# Side-chain replacements in a nanobody against an ArsR-type domain

The target was a bacterial protein containing an ArsR-type helix-turn-helix domain, and the sequence used may represent only one domain of it. The site was a largely helical surface that mixed hydrophobic side chains with charged and polar ones.

Target sequence: MNENQIETALIKLFGSTSRARILLFLFQNPQQSYYQREIMFEAGLSLQAAQRELKNLCVLGIIQKQETKSRVYYHINQTSPYYEPLKQISQVVEMDHDSGK

Starting nanobody sequence: QVQLQESGGGLVMTGGSLRLSCAVSGRTSSLKGVAWFRQAPGKEREFVSGMALLFGTTYSADSVKDRFTISRDKTKNTVYLQMNSLKPEDTAVYYCAAAVKAGLVLEGRASDFDYWGQGTQVTVSS

The two are predicted to dock like this:
């Protein structure tokens, strides 16, 4: 299964292009925090789609929002019961890359 | 580690085109972003164009966004900068740079990039 087929499968599994892409991006470096605009850019999403999905992921407790006076960051909530399952799902894409023939 | 090697620079007339190449080798799976920077004599190194590698999203500086395009060939581990409608002010040494940490391409800060090529000279003459 090639990269495009796997990404498409994860989009269908999650039911959302924005959800699949944000999760795949964030799980590249699970300890890293990002601005909304960095997540938008890396995931190739509109402002509206990124804002909607970041809110949804926060409500689910999968990610956390961190605010300072001038900045808002998002990061994966590693204490979530979904953390390890989602990490493993995101790594299916990476394993297919390594095993490509 | 990671090695970057630029090629394709040279002398070109105003209005001309060049395509720069950046061959990427070593532990390339660790890379999250690639960018082109340039440095004119007496000036600071400035961001030109970059790519977030996971989904291939690109971003270019306003001064070049309608003229320069970054692209890649995954099978050759090579990143390109297509430069069209070249102007004398585009004269500079062009550098390829790569980052191991995601999210850095959009910020365009040279200090955020971990690996650098040695540069290739582009000279645009009248």
């Amino acid at each position: 299964m090639n990269e495009n087929q796997i990404e498409t499968a994860l989009i269908k599994l999650f039911g959302s292009t924005s959800r699949a892409r944000i999760l795949l991006f964030l799980f590249q470096n699970p300890q890293q925090s990002y601005y909304q605009r960095e997540i938008m850019f890396e995931a190739g999403l509109s402002l509206q789609a990124a804002q909607r999905e970041l809110k949804n992921l926060c409500v689910l407790g999968i990610i956390q929002k961190q605010e300072t006076k001038s900045r808002v960051y998002y990061h994966i909530n590693q204490t979530s019961p979904y953390y390890e399952p989602l990490k493993q799902i995101s790594q299916v894409v990476e394993m297919d890359h390594d095993s490509g023939k | 580690q990671v090695q970057l090697q630029e090629s394709g620079g040279g002398l070109v007339m105003t209005g001309g085109s060049l395509r720069l190449s950046c061959a990427v080798s070593g532990r390339t799976s660790s890379l999250k972003g690639v960018a082109w920077f340039r440095q004119a004599p007496g000036k600071e190194r400035e961001f030109v164009s970059g790519m977030a590698l996971l989904f291939g999203t690109t971003y270019s500086a306003d001064s070049v966004k309608d003229r320069f395009t970054i692209s890649r060939d995954k099978t050759k581990n090579t990143v390109y900068l297509q430069m069209n409608s070249l102007k004398p002010e585009d004269t500079a040494v062009y550098y390829c740079a790569a980052a191991v940490k995601a999210g850095l391409v959009l910020e365009g800060r040279a200090s955020d990039f971990d690996y650098w090529g040695q540069g290739t000279q582009v000279t645009v003459s009248s």

Residues are numbered sequentially along each chain, without an antibody numbering scheme. All structures and binding outcomes described here were computational predictions, not experimental measurements.

In the starting model, the nanobody's CDR2 lay against target residues E7, R21, L24, F25, Q28, F41, E42 and A43, while CDR3 met F25, R37, F41 and E42. K32 in CDR1 touched target Q28, and framework residue K74 formed a salt bridge with target E3. Every replacement was made in the nanobody, and each variant was built on and compared with the current lead, initially the starting design.

## 1. A102->L + G103->N

This variant ranked far worse. In CDR3, A102 had rested against target F25, and the backbone of G103 had hydrogen-bonded to target E42. With both residues enlarged, the complex could not be modelled reliably, so no contacts were available to explain the result.

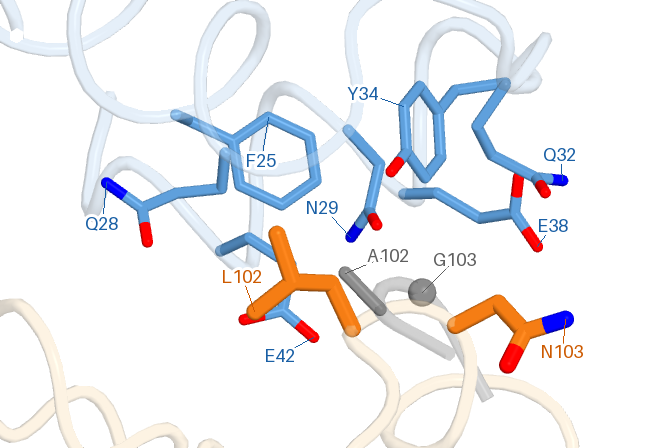
A102->L + G103->N near target F25, Y34, E38 and E42, with old side chains in gray, new ones in orange and target residues in blue. Dashes in these pictures mark polar contacts in a single prediction; the text counts only contacts that most of the models share.

## 2. L104->S + E107->Q

Predicted affinity was higher, and this CDR3 variant became the current lead. E107 had formed a salt bridge with target R37 but also sat close to the like charge of target E38. Neutral Q107 gave up the salt bridge and hydrogen-bonded to E38, which the binder's L106 now touched as well.

L104 had only grazed target E42, and S104 made no lasting contact. Relief of charge repulsion was a plausible source of the gain, although neither replacement was tested alone.

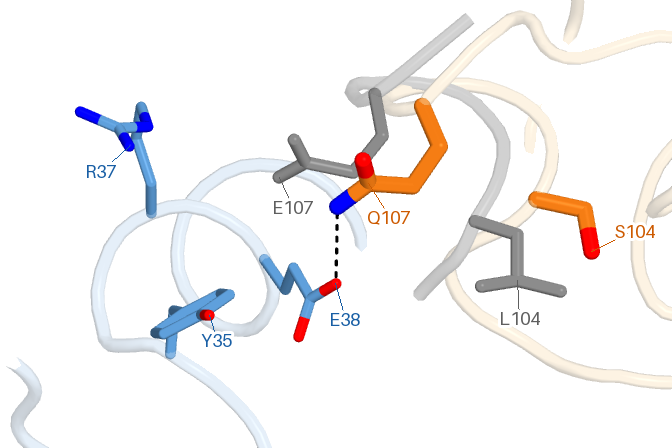
L104->S + E107->Q with target Y35, R37 and E38.

## 3. F55->W

The calculation disfavored tryptophan at this CDR2 position. F55 lay against target E7, R21, L24 and A43. W55 kept those contacts and added a hydrogen bond to the R21 backbone, while the binder's L54 reached target L24. These additions did not explain the decline, and they showed that a richer set of contacts need not rank better.

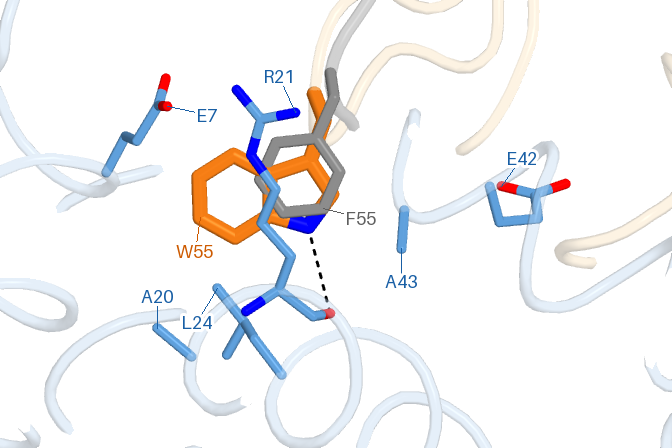
F55->W among target E7, R21, L24 and A43.

## 4. L54->M + A102->K

The pair ranked far worse. In CDR2, M54 retained the contacts of L54 with target F25 and Q28 and added L24. In CDR3, K102 lost alanine's contacts with target F25 and Y34 and merely brushed Q32.

The nanobody shifted on the target: its S104 moved against Y34 and hydrogen-bonded to E42, while G103 lost its backbone bond to E42. A long, charged lysine may have suited the aromatic surface poorly, but its effect could not be separated from that of methionine.

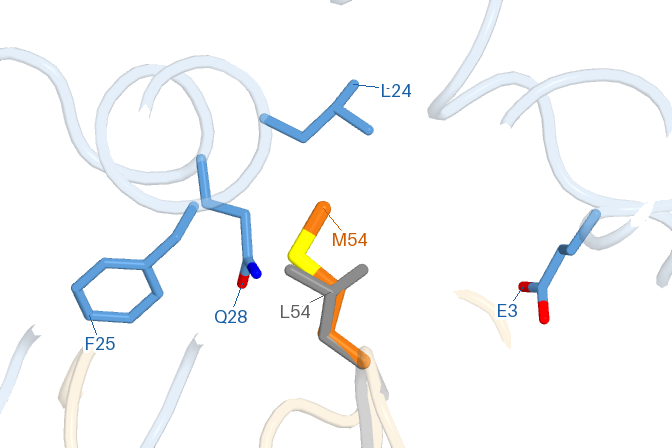
L54->M beside target L24, F25 and Q28.

## 5. A52->S + Y59->F

The ranking was essentially unchanged, and the current lead was retained. Both positions, in CDR2, touched target F41 before and after replacement. S52 added a hydrogen bond to target E42, while F59 preserved the aromatic ring without tyrosine's hydroxyl. Either both changes mattered little or their effects cancelled.

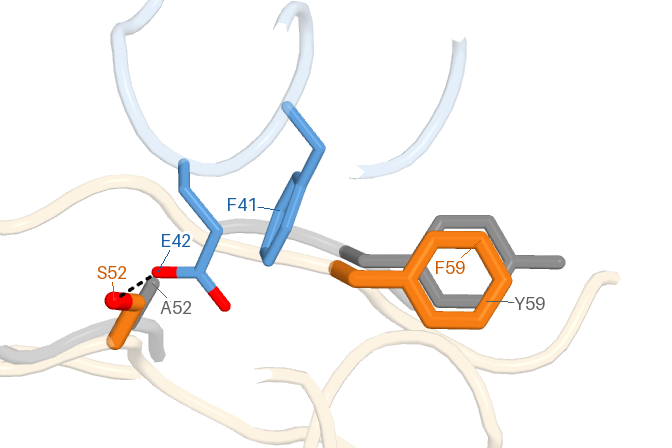
A52->S + Y59->F with target F41 and E42.

## 6. L54->F + Y59->F

Predicted affinity fell sharply. F59 again maintained the contact with target F41. F54 kept target Q28 but exchanged F25 for L24 and H97, and the binder's S29 came against target D98. Since F59 had been tolerated in variant 5, the ring at position 54 was the likelier cause, perhaps because it could not sit against F25 as leucine did.

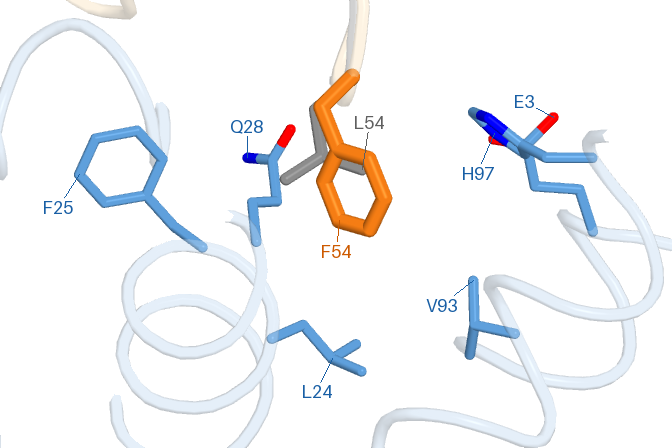
L54->F near target L24, F25, Q28 and H97.

## 7. F55->I + L106->H

The calculation strongly disfavored this combination. F55 had occupied the patch around target R21 and L24, and L106 in CDR3 had lain across target R37, E38 and F41. No dependable binding arrangement emerged for the variant. With both ends of the interface altered together, the loss could not be assigned to either.

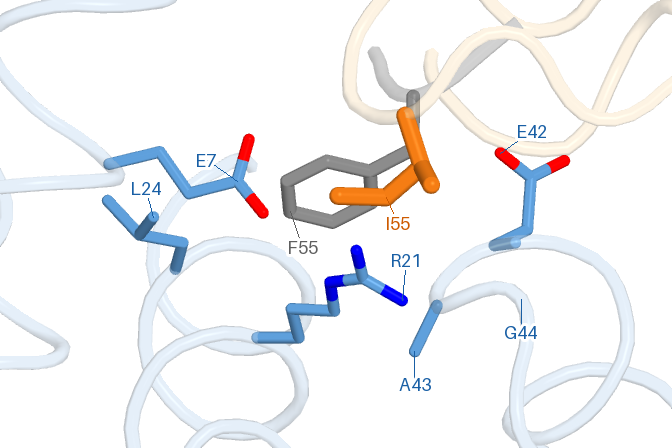
F55->I near target E7, R21, L24 and A43.

## 8. G103->N + V105->W

This CDR3 variant ranked far below the current lead. N103 touched target E38 but lacked glycine's backbone hydrogen bond to E42. W105 stayed against target F41, as valine had. Elsewhere in the binder, L106 lost target R37 and T57 gained target G44. The pattern suggested a disturbed CDR3 fit, to which either larger side chain could have contributed.

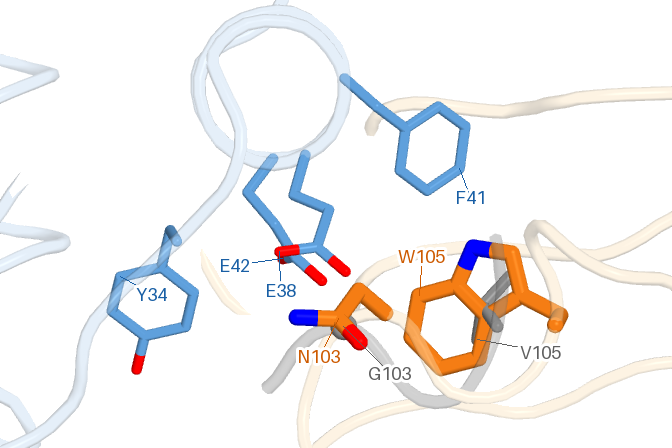
G103->N + V105->W with target E38, F41 and E42.

## 9. A52->F + L106->T

Predicted affinity was much lower. F52 added target E42 to alanine's contact with F41, and T106 touched target R37, E38 and F41 just as leucine had.

The losses appeared at neighboring binder residues. T57 and V105 no longer lay against F41, and G103 lost its bond to E42, although T57 gained a hydrogen bond to the E42 backbone. The bulky ring at position 52 may have crowded the residues around F41, but threonine's share remained unknown.

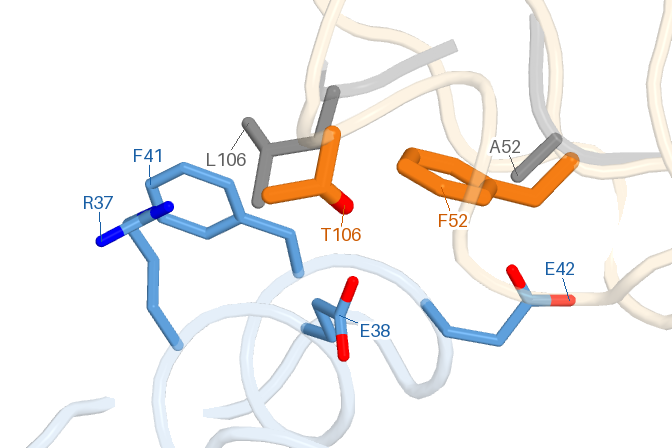
A52->F + L106->T around target R37, E38, F41 and E42.

## 10. L54->D

On its own, this replacement ranked far worse. Leucine had rested against target F25 and Q28. Aspartate hydrogen-bonded to Q28 but lost F25 and brought a negative charge close to target E3. The binder's K32 also lost Q28, and F55 lost target L24, while A102 gained target E42. Charge repulsion and reduced hydrophobic contact probably outweighed the new bond.

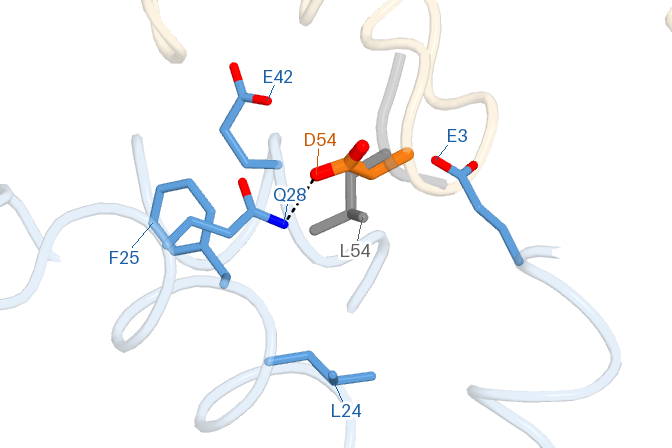
L54->D near target E3, L24, F25 and Q28.

## 11. F55->L + K101->L

These replacements were heavily disfavored by the calculation, which found no reliable placement for the nanobody. K101 in CDR3 had made only a glancing contact with target Q32, whereas F55 had been well engaged with the patch around target L24. Loss of the ring was therefore the more obvious suspect, though an effect of L101 on the loop could not be excluded.

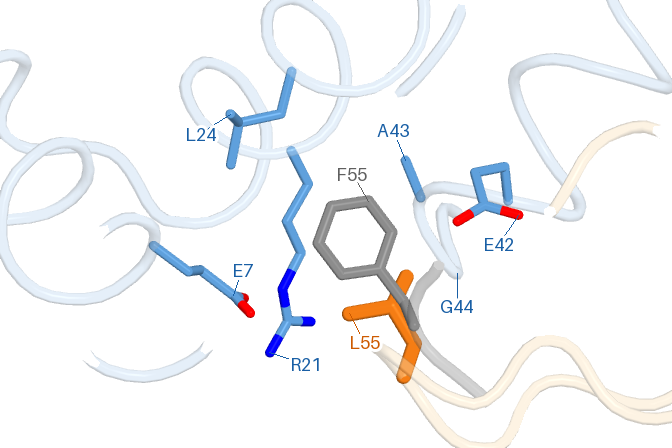
F55->L near target E7, R21, L24 and A43.

## 12. L106->F

Phenylalanine ranked worse than leucine here. It preserved the contacts with target R37 and F41 but lost E38. Because both side chains are hydrophobic, the difference probably lay in shape, with branched leucine following this surface better than a flat ring.

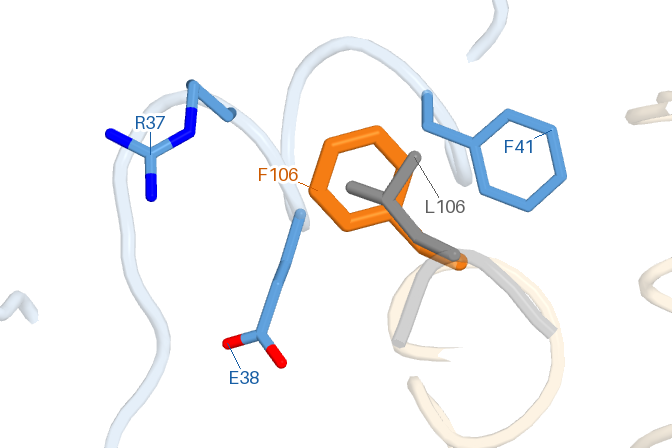
L106->F against target R37, E38 and F41.

## 13. G103->Q

Predicted affinity dropped steeply. Like asparagine in variant 8, Q103 touched target E38 and lacked the backbone hydrogen bond to E42. The binder's A102 moved from target F25 to E42, L106 lost E38, and K32 lost target Q28. This single replacement suggested that an amide side chain at position 103 was enough to unsettle the loop.

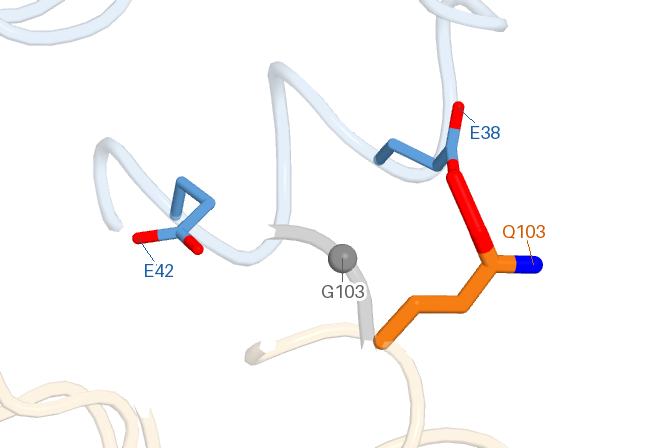
G103->Q beside target E38 and E42.

## 14. F55->M

Methionine was disfavored by the calculation. It still reached target E7, R21 and A43, but not L24. Taken with the tryptophan, isoleucine and leucine variants, this suggested that the patch suited the particular size and flat shape of phenylalanine, and that hydrophobicity alone was insufficient.

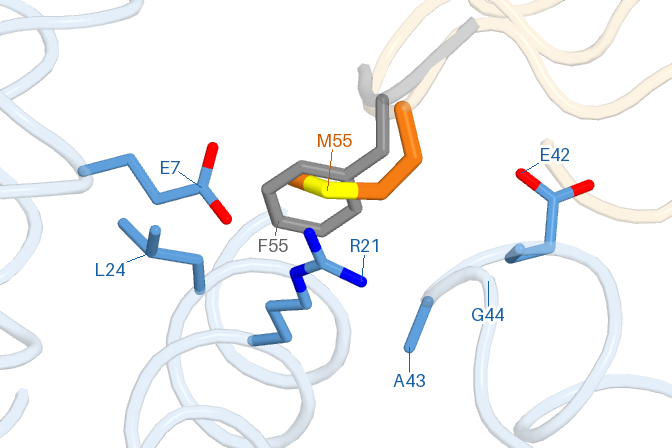
F55->M among target E7, R21, L24 and A43.

## 15. A102->P + G103->V

This variant ranked better and became the current lead, carrying S104 and Q107 forward. P102 kept alanine's contacts with target F25 and Y34. V103 lay against target E38 and E42 while preserving the backbone hydrogen bond to E42.

Position 103 could therefore accept a side chain, at least beside proline. Both new residues restrict backbone motion and may have held CDR3 in a suitable shape, but their individual contributions were not isolated.

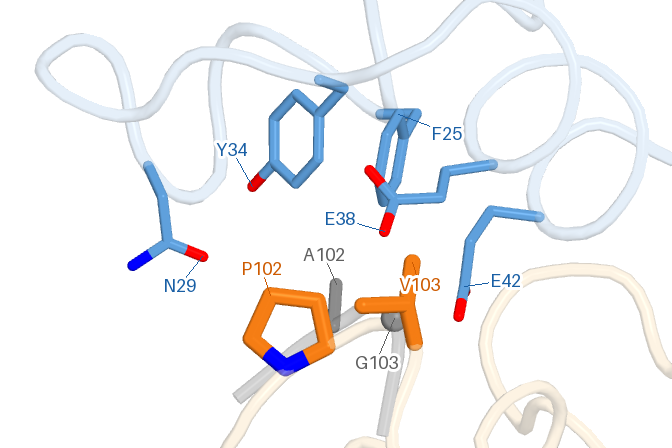
A102->P + G103->V with target F25, Y34, E38 and E42.

## 16. T57->S

The calculation favored serine, and this CDR2 replacement was added to the current lead. S57 retained threonine's hydrogen bond to the backbone of target F41 and its contact with that residue, but no longer touched target G44. Removing the methyl group may have eased a tight fit, although the contacts alone did not establish why the ranking rose.

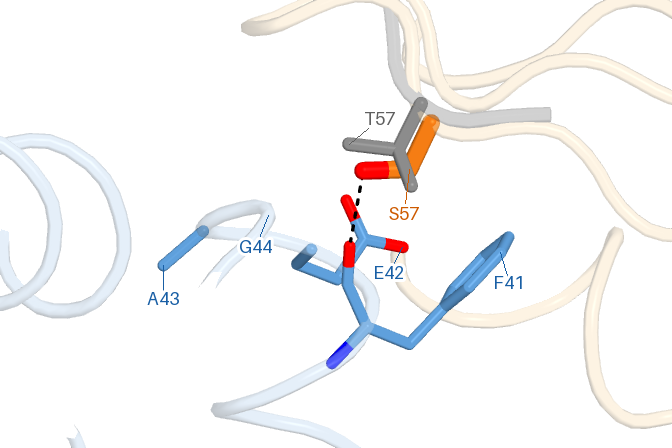
T57->S near target F41 and G44.

## 17. L106->K

Predicted affinity was far lower, so leucine stayed. L106 had spanned target R37, E38 and F41, whereas K106 touched only F41. Lysine formed no salt bridge with E38, and its charge may have been unwelcome near R37. As with phenylalanine, the decline accompanied poorer coverage of this surface.

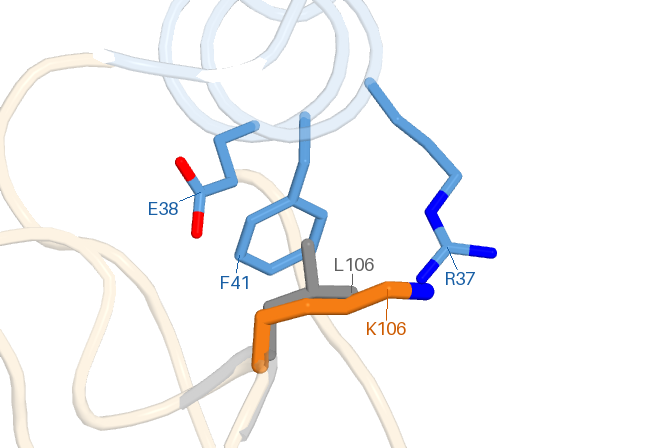
L106->K with target R37, E38 and F41.

## The resulting design

The best design was variant 16, which combined T57->S + A102->P + G103->V + L104->S + E107->Q. It ranked far better than the starting nanobody, and its interface was predicted with confidence. In this model, the binder's P102 also reached target N29, V103 reached target Y34, and K74 hydrogen-bonded to target N4.

Final nanobody sequence: QVQLQESGGGLVMTGGSLRLSCAVSGRTSSLKGVAWFRQAPGKEREFVSGMALLFGSTYSADSVKDRFTISRDKTKNTVYLQMNSLKPEDTAVYYCAAAVKPVSVLQGRASDFDYWGQGTQVTVSS

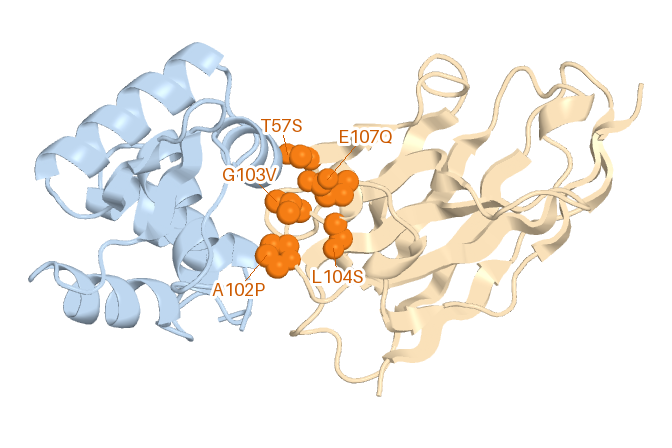
The whole final complex, with the target in pale blue, the nanobody in pale orange and the side chains that differ from the start as orange spheres.

## What the predictions favored at this site

Target F41 was the center of the modelled interface, surrounded by binder residues A52, S57, Y59, V105 and L106. The predictions favored serine at 57 for its bond to the F41 backbone, and leucine at 106 to span target R37, E38 and F41. Small residues at 52 and either tyrosine or phenylalanine at 59 appeared acceptable. Variants with large rings at 52 or 105 fared poorly, though each carried a second replacement.

On the neighboring patch, the predictions favored phenylalanine at binder position 55, against target E7, R21, L24 and A43, and leucine at 54, against target F25 and Q28. No alternative tried at either position improved the design.

In CDR3, they favored the compact pair P102 and V103 against target F25 and Y34, with the backbone hydrogen bond to target E42 intact. Neutral Q107, introduced together with S104, suited the neighborhood of target E38. The changes to avoid were an acidic residue at 54, lysine or phenylalanine at 106, amide side chains at 103 and, less certainly, long side chains at 102. Overall, the calculations favored closely fitting, uncharged side chains that preserved the existing hydrogen bonds involving backbone atoms.